# Design review: a minibinder for an actinomycete hemerythrin-like protein

The target is a hemerythrin-like domain-containing protein from Actinomycetes, and the binder is a 76-residue miniprotein. Every structure and binding effect described here is computed, not measured.

Target sequence: MTEGEKARLIAWSNEMRAVHERLREALRATRASLREGRCGESATRELLLFCHGFCTALNGHHESEDRTLFPAIAAAYPDLRETLRQLEQDHSMISHLLTGLQASVDRSDPPDTLEQHLEGIAAVMENHFRYEERRLLTVLETLTLDRDLREALGPL

Starting binder sequence: MSREEREELARLVAEAFLALEREGVTRRPDGRFTHVEAEYMAFLLRRRARSRGIELSDEEADELMDEILERVRRRR

Predicted complex (target, then binder):
Amino acid sequence: MTEGEKARLIAWSNEMRAVHERLREALRATRASLREGRCGESATRELLLFCHGFCTALNGHHESEDRTLFPAIAAAYPDLRETLRQLEQDHSMISHLLTGLQASVDRSDPPDTLEQHLEGIAAVMENHFRYEERRLLTVLETLTLDRDLREALGPL
Amino acid sequence: MSREEREELARLVAEAFLALEREGVTRRPDGRFTHVEAEYMAFLLRRRARSRGIELSDEEADELMDEILERVRRRR
């Protein structure tokens, strides 16, 4: 690796951990806003904004992984292709659950209905992140990929 | 929990998951469940049980999950 080729090295393992932590925080903040959202129309509107922002962030993260990060991993580590396919299937299921949450947001459903959607997402998101981290963080320590953080890991 | 309640819970959760599969949400060429698929079915099971006032022991939940997974496999 030449000096010029190192101009934009990204520690992809650290960045995946960081994006996952920010998404965990976003989910916690959104679930915390449920208590406030039961207290009036202004607080309910804020809850809806939190839910929308969370849907956008989590979908964007998975879309960037599927489009950019995972293909780069598959090219460098062909033995991980089956693992990556399983992770992409996880993204499809989570996206389906997020579509349900977003539809509920679009209808301005009450906090109890929004809570049910968030509980379903919470039930699977942490296990998905832990599995992804367990399988991929080691190879991300050595991955060379000349892409922006947003392109590979999404908006957070 | 009665035998009829067990059968209904298993059937409803299996049907809910199969609907996702028919919609293309969960497509698996090899027919195996991912860990997220299994977690989601377990979540559905406990939520439906709770809505009926049923608290499942860990052993009861495991037995029902085996039945749910078998019902889904038979339909694949």
């Amino acid at each position: 690796m030449t000096e010029g080729e190192k101009a934009r090295l990204i520690a992809w393992s650290n960045e995946m951990r960081a994006v996952h932590e920010r998404l965990r925080e976003a989910l916690r903040a959104t679930r915390a806003s449920l208590r406030e959202g039961r207290c009036g129309e202004s607080a309910t509107r804020e809850l809806l904004l939190f839910c929308h922002g969370f849907c956008t962030a989590l979908n964007g993260h998975h879309e960037s992984e599927d489009r950019t990060l995972f293909p780069a991993i598959a090219a460098a580590y062909p033995d991980l292709r089956e693992t990556l396919r399983q992770l992409e299937q996880d993204h499809s299921m989570i996206s389906h659950l997020l579509t349900g949450l977003q539809a509920s947001v679009d209808r301005s459903d009450p906090p109890d209905t929004l809570e049910q959607h968030l509980e379903g997402i919470a039930a699977v998101m942490e296990n998905h992140f832990r599995y992804e981290e367990r399988r991929l963080l080691t190879v991300l320590e050595t991955l060379t990929l000349d892409r922006d953080l947003r392109e590979a890991l999404g908006p957070l | 929990m009665s035998r009829e309640e067990r059968e209904e819970l298993a059937r409803l959760v299996a049907e809910a998951f199969l609907a996702l599969e028919r919609e293309g949400v969960t497509r698996r060429p090899d027919g195996r469940f991912t860990h997220v698929e299994a977690e989601y079915m377990a979540f559905l099971l406990r939520r439906r049980a709770r809505s009926r006032g049923i608290e499942l022991s860990d052993e009861e939940a495991d037995e029902l999950m085996d039945e749910i997974l078998e019902r889904v496999r038979r339909r694949r």

The site lies on two helical stretches of the target, roughly Gln86 to Leu97 and Asp112 to Tyr131. Met93, Leu97, Ala123 and Val124 form a nonpolar patch, bordered by polar residues such as Gln89, Asp90, His96, Glu119 and Asn127. The starting binder meets it with helix 2, the end of helix 1 and the loop between them. Each change is made to the binder and compared with the working design, the best sequence so far.

## 1. R47Y

Arg47, in binder helix 2, only grazes the target's Gln116. With tyrosine there, predicted binding is unchanged. The ring rests against Gln116, while target Ala123 trades its contact with binder Phe43 for one with Glu39. These shifts seem to add nothing overall, and arginine stays.

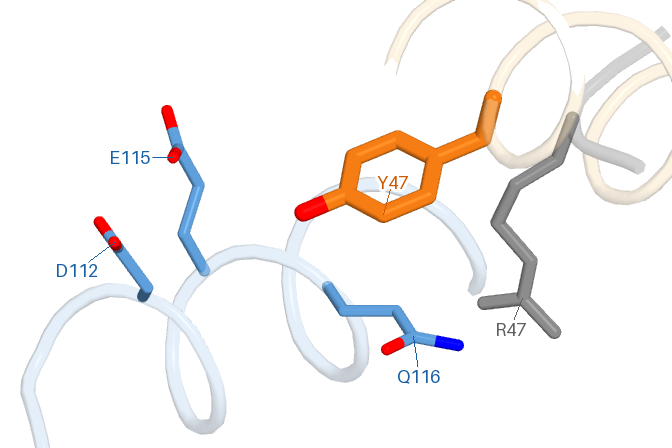
R47Y near target Asp112, Glu115 and Gln116, with the old side chain in gray, the new one in orange and target residues in blue. Each close-up shows one of several predicted models, with close polar atoms joined by dashes; a bond that most other predictions lack is treated as absent in the text.

## 2. L69K

Leu69 sits in binder helix 3 and has no lasting contact with the target. The lysine variant ranks higher and becomes the working design. Lys69 does not reach the target either, and binder Pro29 and Glu37 lose their contacts with target Arg85 and Met93. The contacts do not explain the gain.

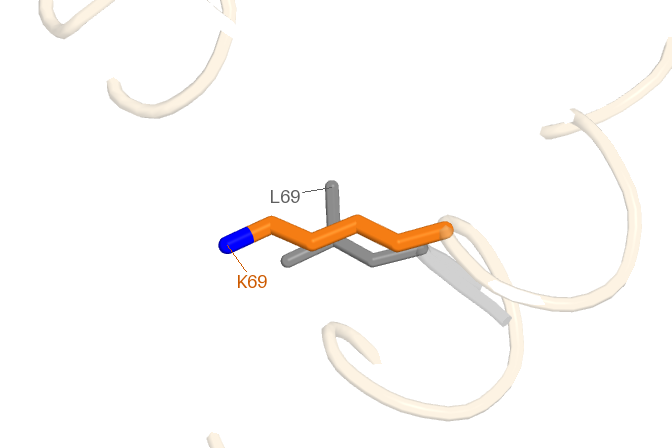
L69K, with no target residue near enough to draw.

## 3. Y40W

Tyr40, in binder helix 2, lies across the target's Met93, Leu97 and Val124. Tryptophan is predicted to weaken binding greatly, and the variant cannot be placed reliably on the target. The patch may need tyrosine's particular shape, which the broader double ring does not reproduce.

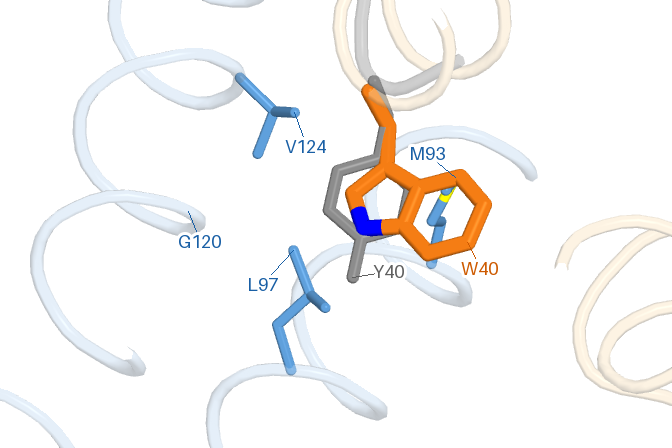
Y40W beside target Met93, Leu97, Gly120 and Val124.

## 4. F17M

Phe17, in binder helix 1, makes no consistent target contact. Methionine leaves the modelled interaction about as strong as before. It brushes target Met93, while binder Thr26 meets target Gln89 and binder His35 hydrogen-bonds to target Asn127. The added contacts bring no clear advantage, so phenylalanine is retained.

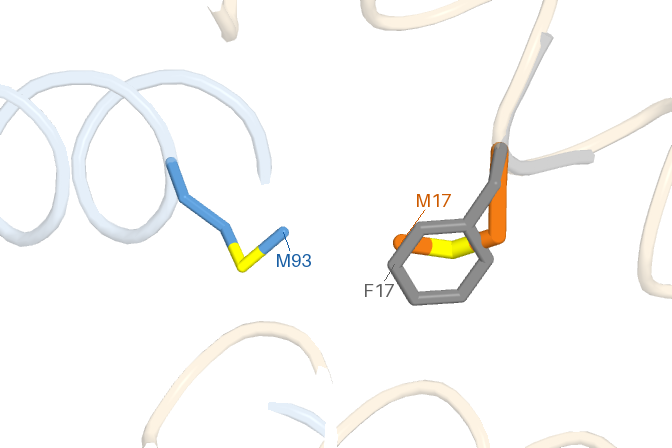
F17M next to target Met93.

## 5. V25Q

Val25, in the binder's loop, touches the target's Met93 and His96 and hydrogen-bonds through its backbone to Ser92. Glutamine reduces predicted binding. Residue 25 loses its hold on the target, and new contacts from binder Glu23 to target His96 and binder Tyr40 to target Gly120 do not compensate. A compact nonpolar side chain probably seats the loop better than a long polar one.

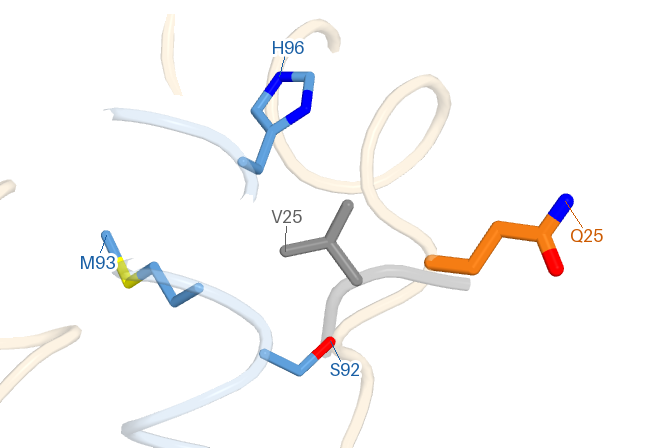
V25Q facing target Ser92, Met93 and His96.

## 6. Y40L

Leucine replaces the binder tyrosine that spans target Met93, Leu97 and Val124. This variant is far inferior by the score, and its binding position is uncertain. With both a larger and a smaller hydrophobic residue faring badly, the patch appears to need a close fit as well as nonpolar surface.

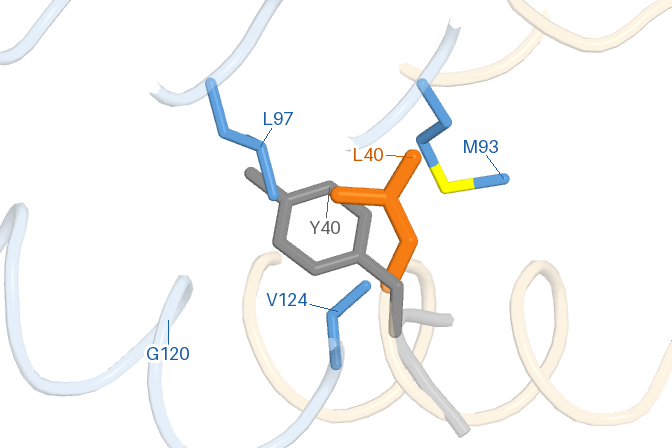
Y40L among target Met93, Leu97, Gly120 and Val124.

## 7. H35L

His35, early in binder helix 2, leans against the target's Tyr131. Leucine ranks about level with it. The new side chain touches both Tyr131 and Asn127, suggesting that a residue of similar size can serve here without histidine's polar ring. The working design keeps histidine.

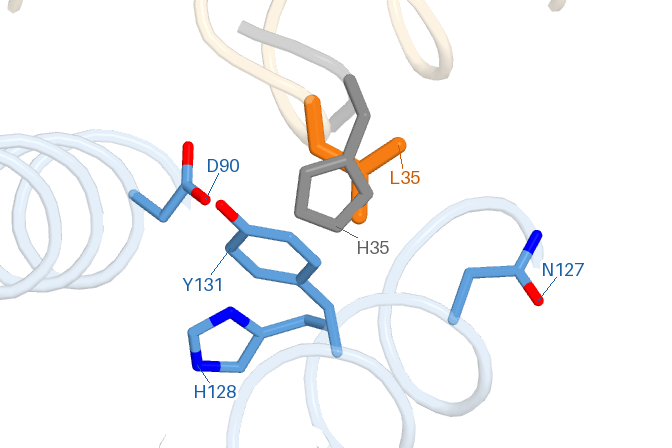
H35L near target Asp90, Asn127, His128 and Tyr131.

## 8. E37G

Glu37, in binder helix 2, hydrogen-bonds to the target's Gln89. Changing it to glycine improves predicted binding, and the change is carried forward.

Gly37 only skims target Met93, but the surrounding interface shifts. Binder Glu23 now meets target His96, and binder His35 meets target Asp90. Binder Val25 lies against target Ser92, giving up its backbone hydrogen bond there and its His96 contact, and binder Phe43 leaves target Ala123. Removing the side chain may let the binder settle into a better fit, worth more than the lost hydrogen bonds.

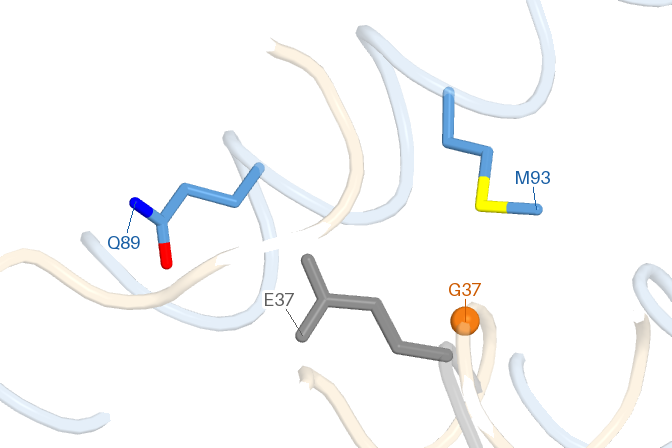
E37G beside target Gln89 and Met93.

## 9. T26S

Thr26, in the binder's loop, has only a glancing contact with target Met93. With serine, the modelled interaction gets much weaker. The glancing contact survives and binder Thr34 reaches target Gln89, but binder His35 and Glu39 lose target Asp90 and Ala123. Threonine's extra methyl group may help shape the loop, although the contacts alone hardly explain so large a drop.

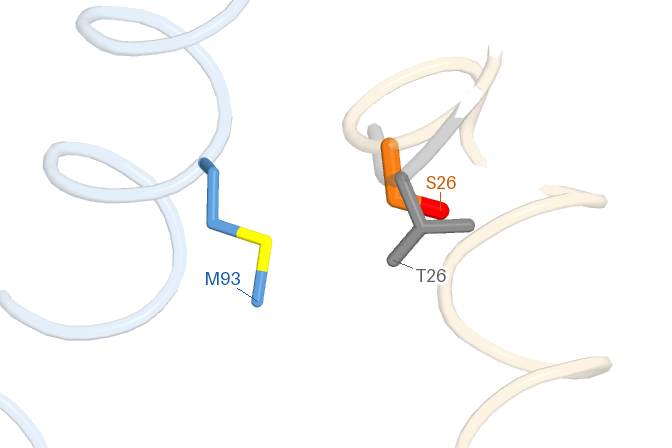
T26S next to target Met93.

## 10. V36L

Val36, in binder helix 2, nestles among the target's Asp90, Met93, Val124 and His128. Leucine makes no clear difference to predicted binding. It keeps those neighbours and adds Ile94. Binder Leu20, Glu39 and Phe43 also gain contacts, while His35 loses its hold on target Asp90 and Asn127. The pocket seems to accept the extra carbon, with gains and losses cancelling, and valine remains.

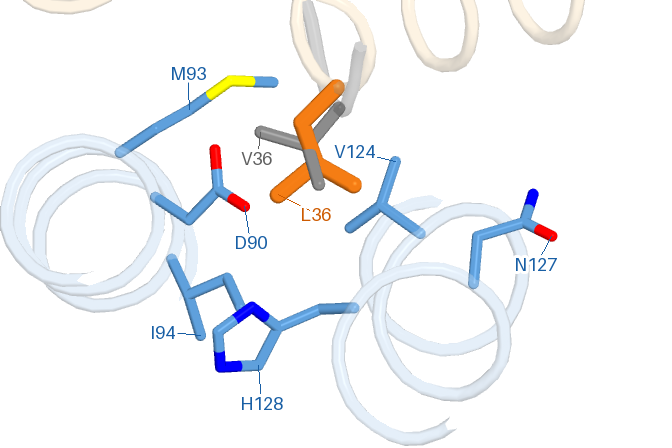
V36L among target Asp90, Met93, Ile94, Val124, Asn127 and His128.

## 11. A19S

Ala19, in binder helix 1, has no regular contact with the target. The serine variant is equivalent by the score and is not adopted. Ser19 also stays clear of the target, and binder His35 slips away from target Asp90. A small substitution outside the interface appears to be tolerated here.

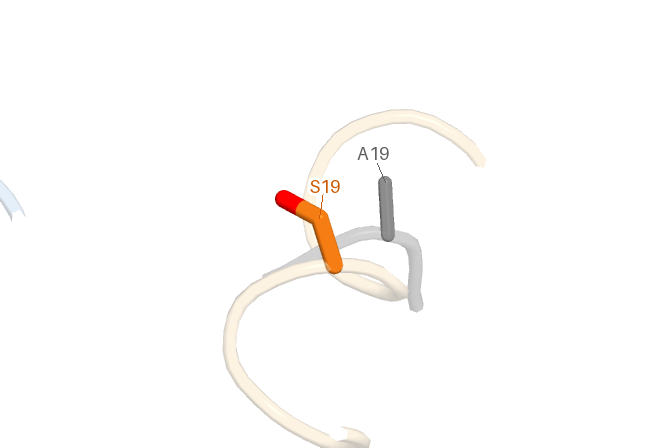
A19S, with no target residue within drawing distance.

## 12. H35W

Binder His35 now hydrogen-bonds to the target's Asp90 and Asn127 and also touches Tyr131. The tryptophan variant ranks far lower, with no dependable bound arrangement. Since leucine is tolerated, albeit in an earlier working design, excess bulk is a likelier cause than the loss of histidine's hydrogen bonds.

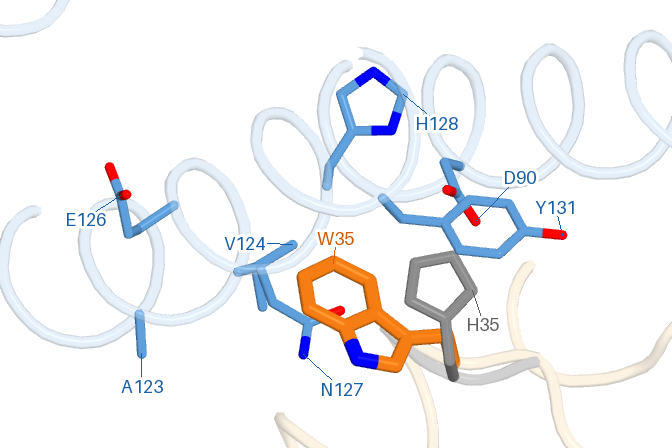
H35W laid onto the earlier design's pose, with target Asp90, Ala123, Val124, Glu126, Asn127, His128 and Tyr131.

## 13. E23L

Glu23, at the end of binder helix 1, lies against the target's His96. Predicted binding is sharply reduced with leucine, and the model cannot settle on how the two proteins meet. A carboxylate may suit this position beside the histidine ring in a way that a hydrocarbon cannot.

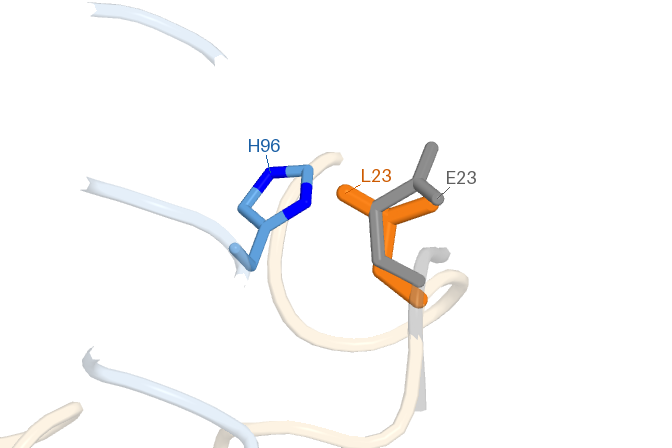
E23L laid onto the earlier design's pose, beside target His96.

## 14. E23H

Histidine replaces the same binder glutamate next to target His96. It is predicted to weaken binding, though less than leucine does. His23 still touches His96, so contact alone is not enough. The order of glutamate, histidine and leucine suggests that polarity helps here and negative charge helps more.

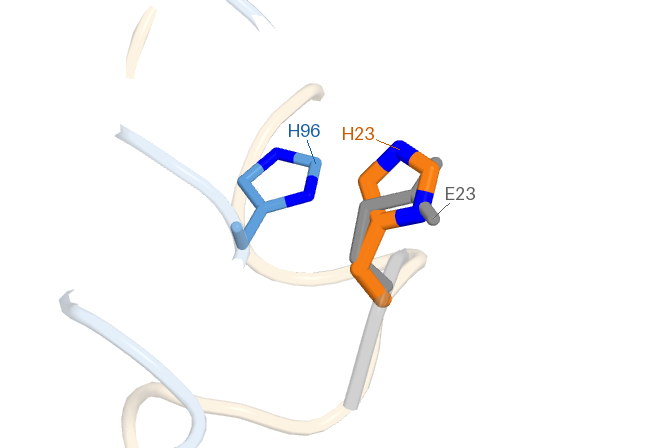
E23H against target His96.

## 15. S51D

Ser51, late in binder helix 2, has no persistent target contact. With aspartate the modelled interaction gets stronger, and this variant becomes the working design.

Asp51 itself stays off the target. However, binder Arg47, one helical turn away, now forms salt bridges with target Glu115 and Glu119, while binder His35 loses target Asp90. The aspartate may help orient Arg47 toward this acidic edge of the site.

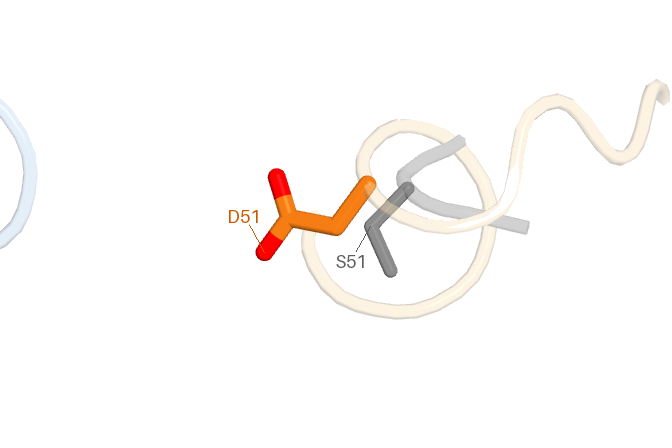
S51D, with no target residue close enough to show.

## 16. E39D

Glu39, in binder helix 2, runs alongside the target's Ala123 and Asn127. The aspartate variant is much inferior by the score. Asp39 hydrogen-bonds to Asn127 but no longer covers Ala123, which binder Phe43 picks up. Binder Val36 loses target His128, and binder Arg47 loses its bridge to target Glu115. As the charge is the same, glutamate's extra length is probably what matters.

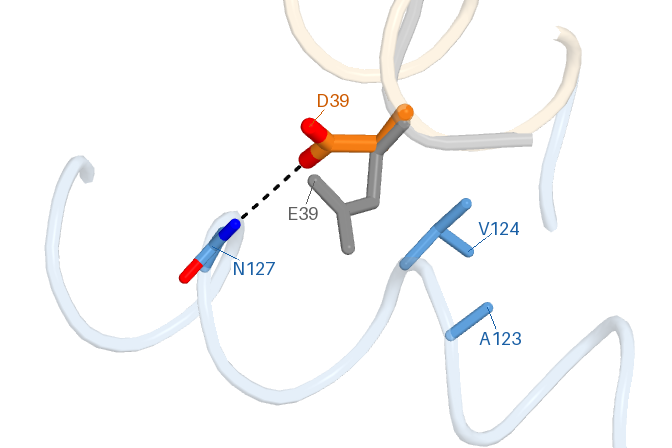
E39D near target Ala123, Val124 and Asn127.

## 17. G37E

Binder Gly37, in faint contact with target Met93, is changed back to glutamate. The variant ranks lower, and glycine stays. Glu37 hydrogen-bonds to target Gln89 and touches Met93, and binder Val25 regains its earlier contacts. Binder Glu39 adds a hydrogen bond to target Asn127 but loses Ala123, and binder Glu23 loses target His96. The reversal supports the idea that glutamate imposes a poorer overall fit despite its extra hydrogen bonds.

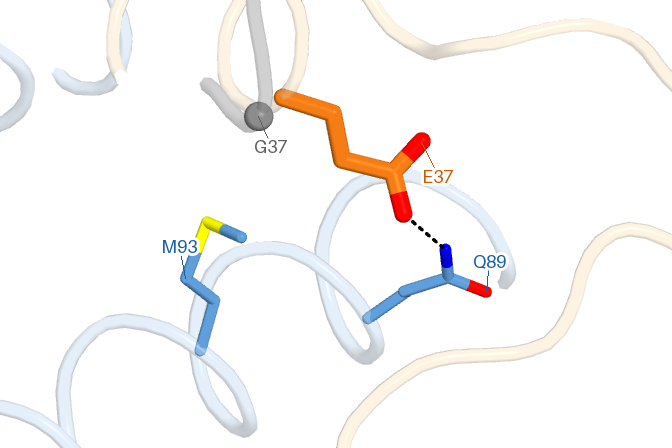
G37E beside target Gln89 and Met93.

## 18. R28I

Arg28, in the binder's loop, lightly touches the target's Gln86 and Gln89. Isoleucine is predicted to weaken binding severely. Ile28 has no stable target contact, and binder Glu23, Val25 and Glu39 lose target His96, Ser92 and Ala123, respectively. Such scattered losses suggest that arginine helps organize the loop at this polar edge.

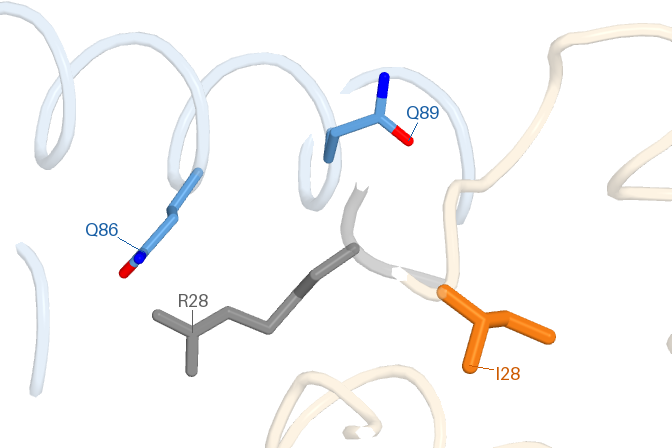
R28I near target Gln86 and Gln89.

## 19. T26S

Binder Thr26, still just brushing target Met93, is changed to serine in the design that now carries Asp51. Predicted binding is again greatly reduced. Ser26 makes no lasting target contact, and binder Arg47 loses its salt bridge to target Glu115. The same outcome with different lost contacts points to a structural role for threonine in the loop.

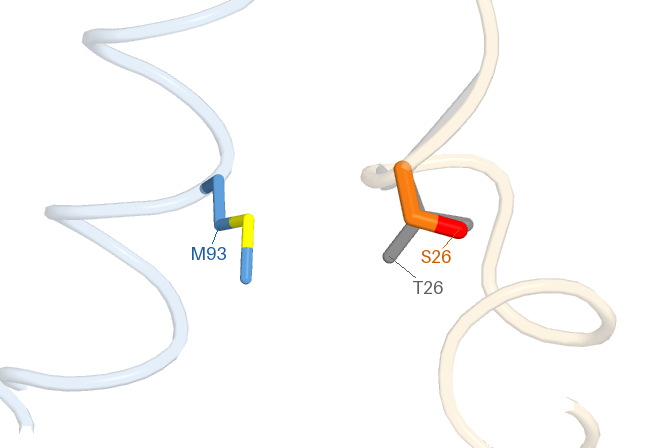
T26S in the Asp51 design, next to target Met93.

## The final design

The best design is variant 15, which carries L69K, E37G and S51D. It ranks far higher than the start, and its interface is predicted with confidence. None of the new residues makes a substantial target contact, so their benefits appear to be indirect.

Final binder sequence: MSREEREELARLVAEAFLALEREGVTRRPDGRFTHVGAEYMAFLLRRRARDRGIELSDEEADELMDEIKERVRRRR

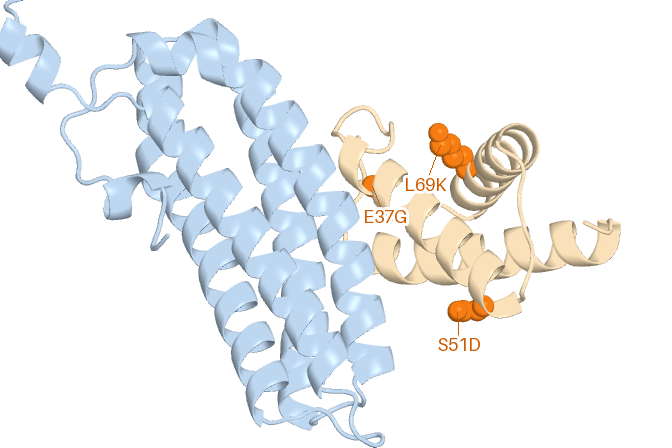
The final complex, with the target in pale blue, the binder in pale orange and the side chains that differ from the start as orange spheres.

## What this target wants

The predictions favor a closely fitted nonpolar core. Binder Tyr40 covers target Met93, Leu97, Gly120 and Val124, and neither leucine nor tryptophan can stand in for it. Binder position 36 takes valine or leucine between target Met93 and His128, and position 25 prefers valine to glutamine beside target Ser92 and Met93. Binder Leu20, against target Met93 and His96, and Phe43, over target Glu119 and Gly120, extend this core but are untested.

Around the core, the models favor binder glutamates at 23, beside target His96, and at 39, along target Ala123 and Asn127. Binder Arg47 and Arg50 pair with the acidic edge formed by target Glu115 and Glu119, although tyrosine matches Arg47 before its salt bridges form. The loop, where the backbone of binder Arg27 hydrogen-bonds to target Gln89, does best with Thr26 and Arg28 intact. Gly37, Asp51 and Lys69 are worth keeping.

The predictions argue against tryptophan at 35 or 40, a shorter acid at 39, leucine or histidine at 23, and glutamate at 37. They also warn against treating a light contact as a free position, since small disturbances to the loop can be costly.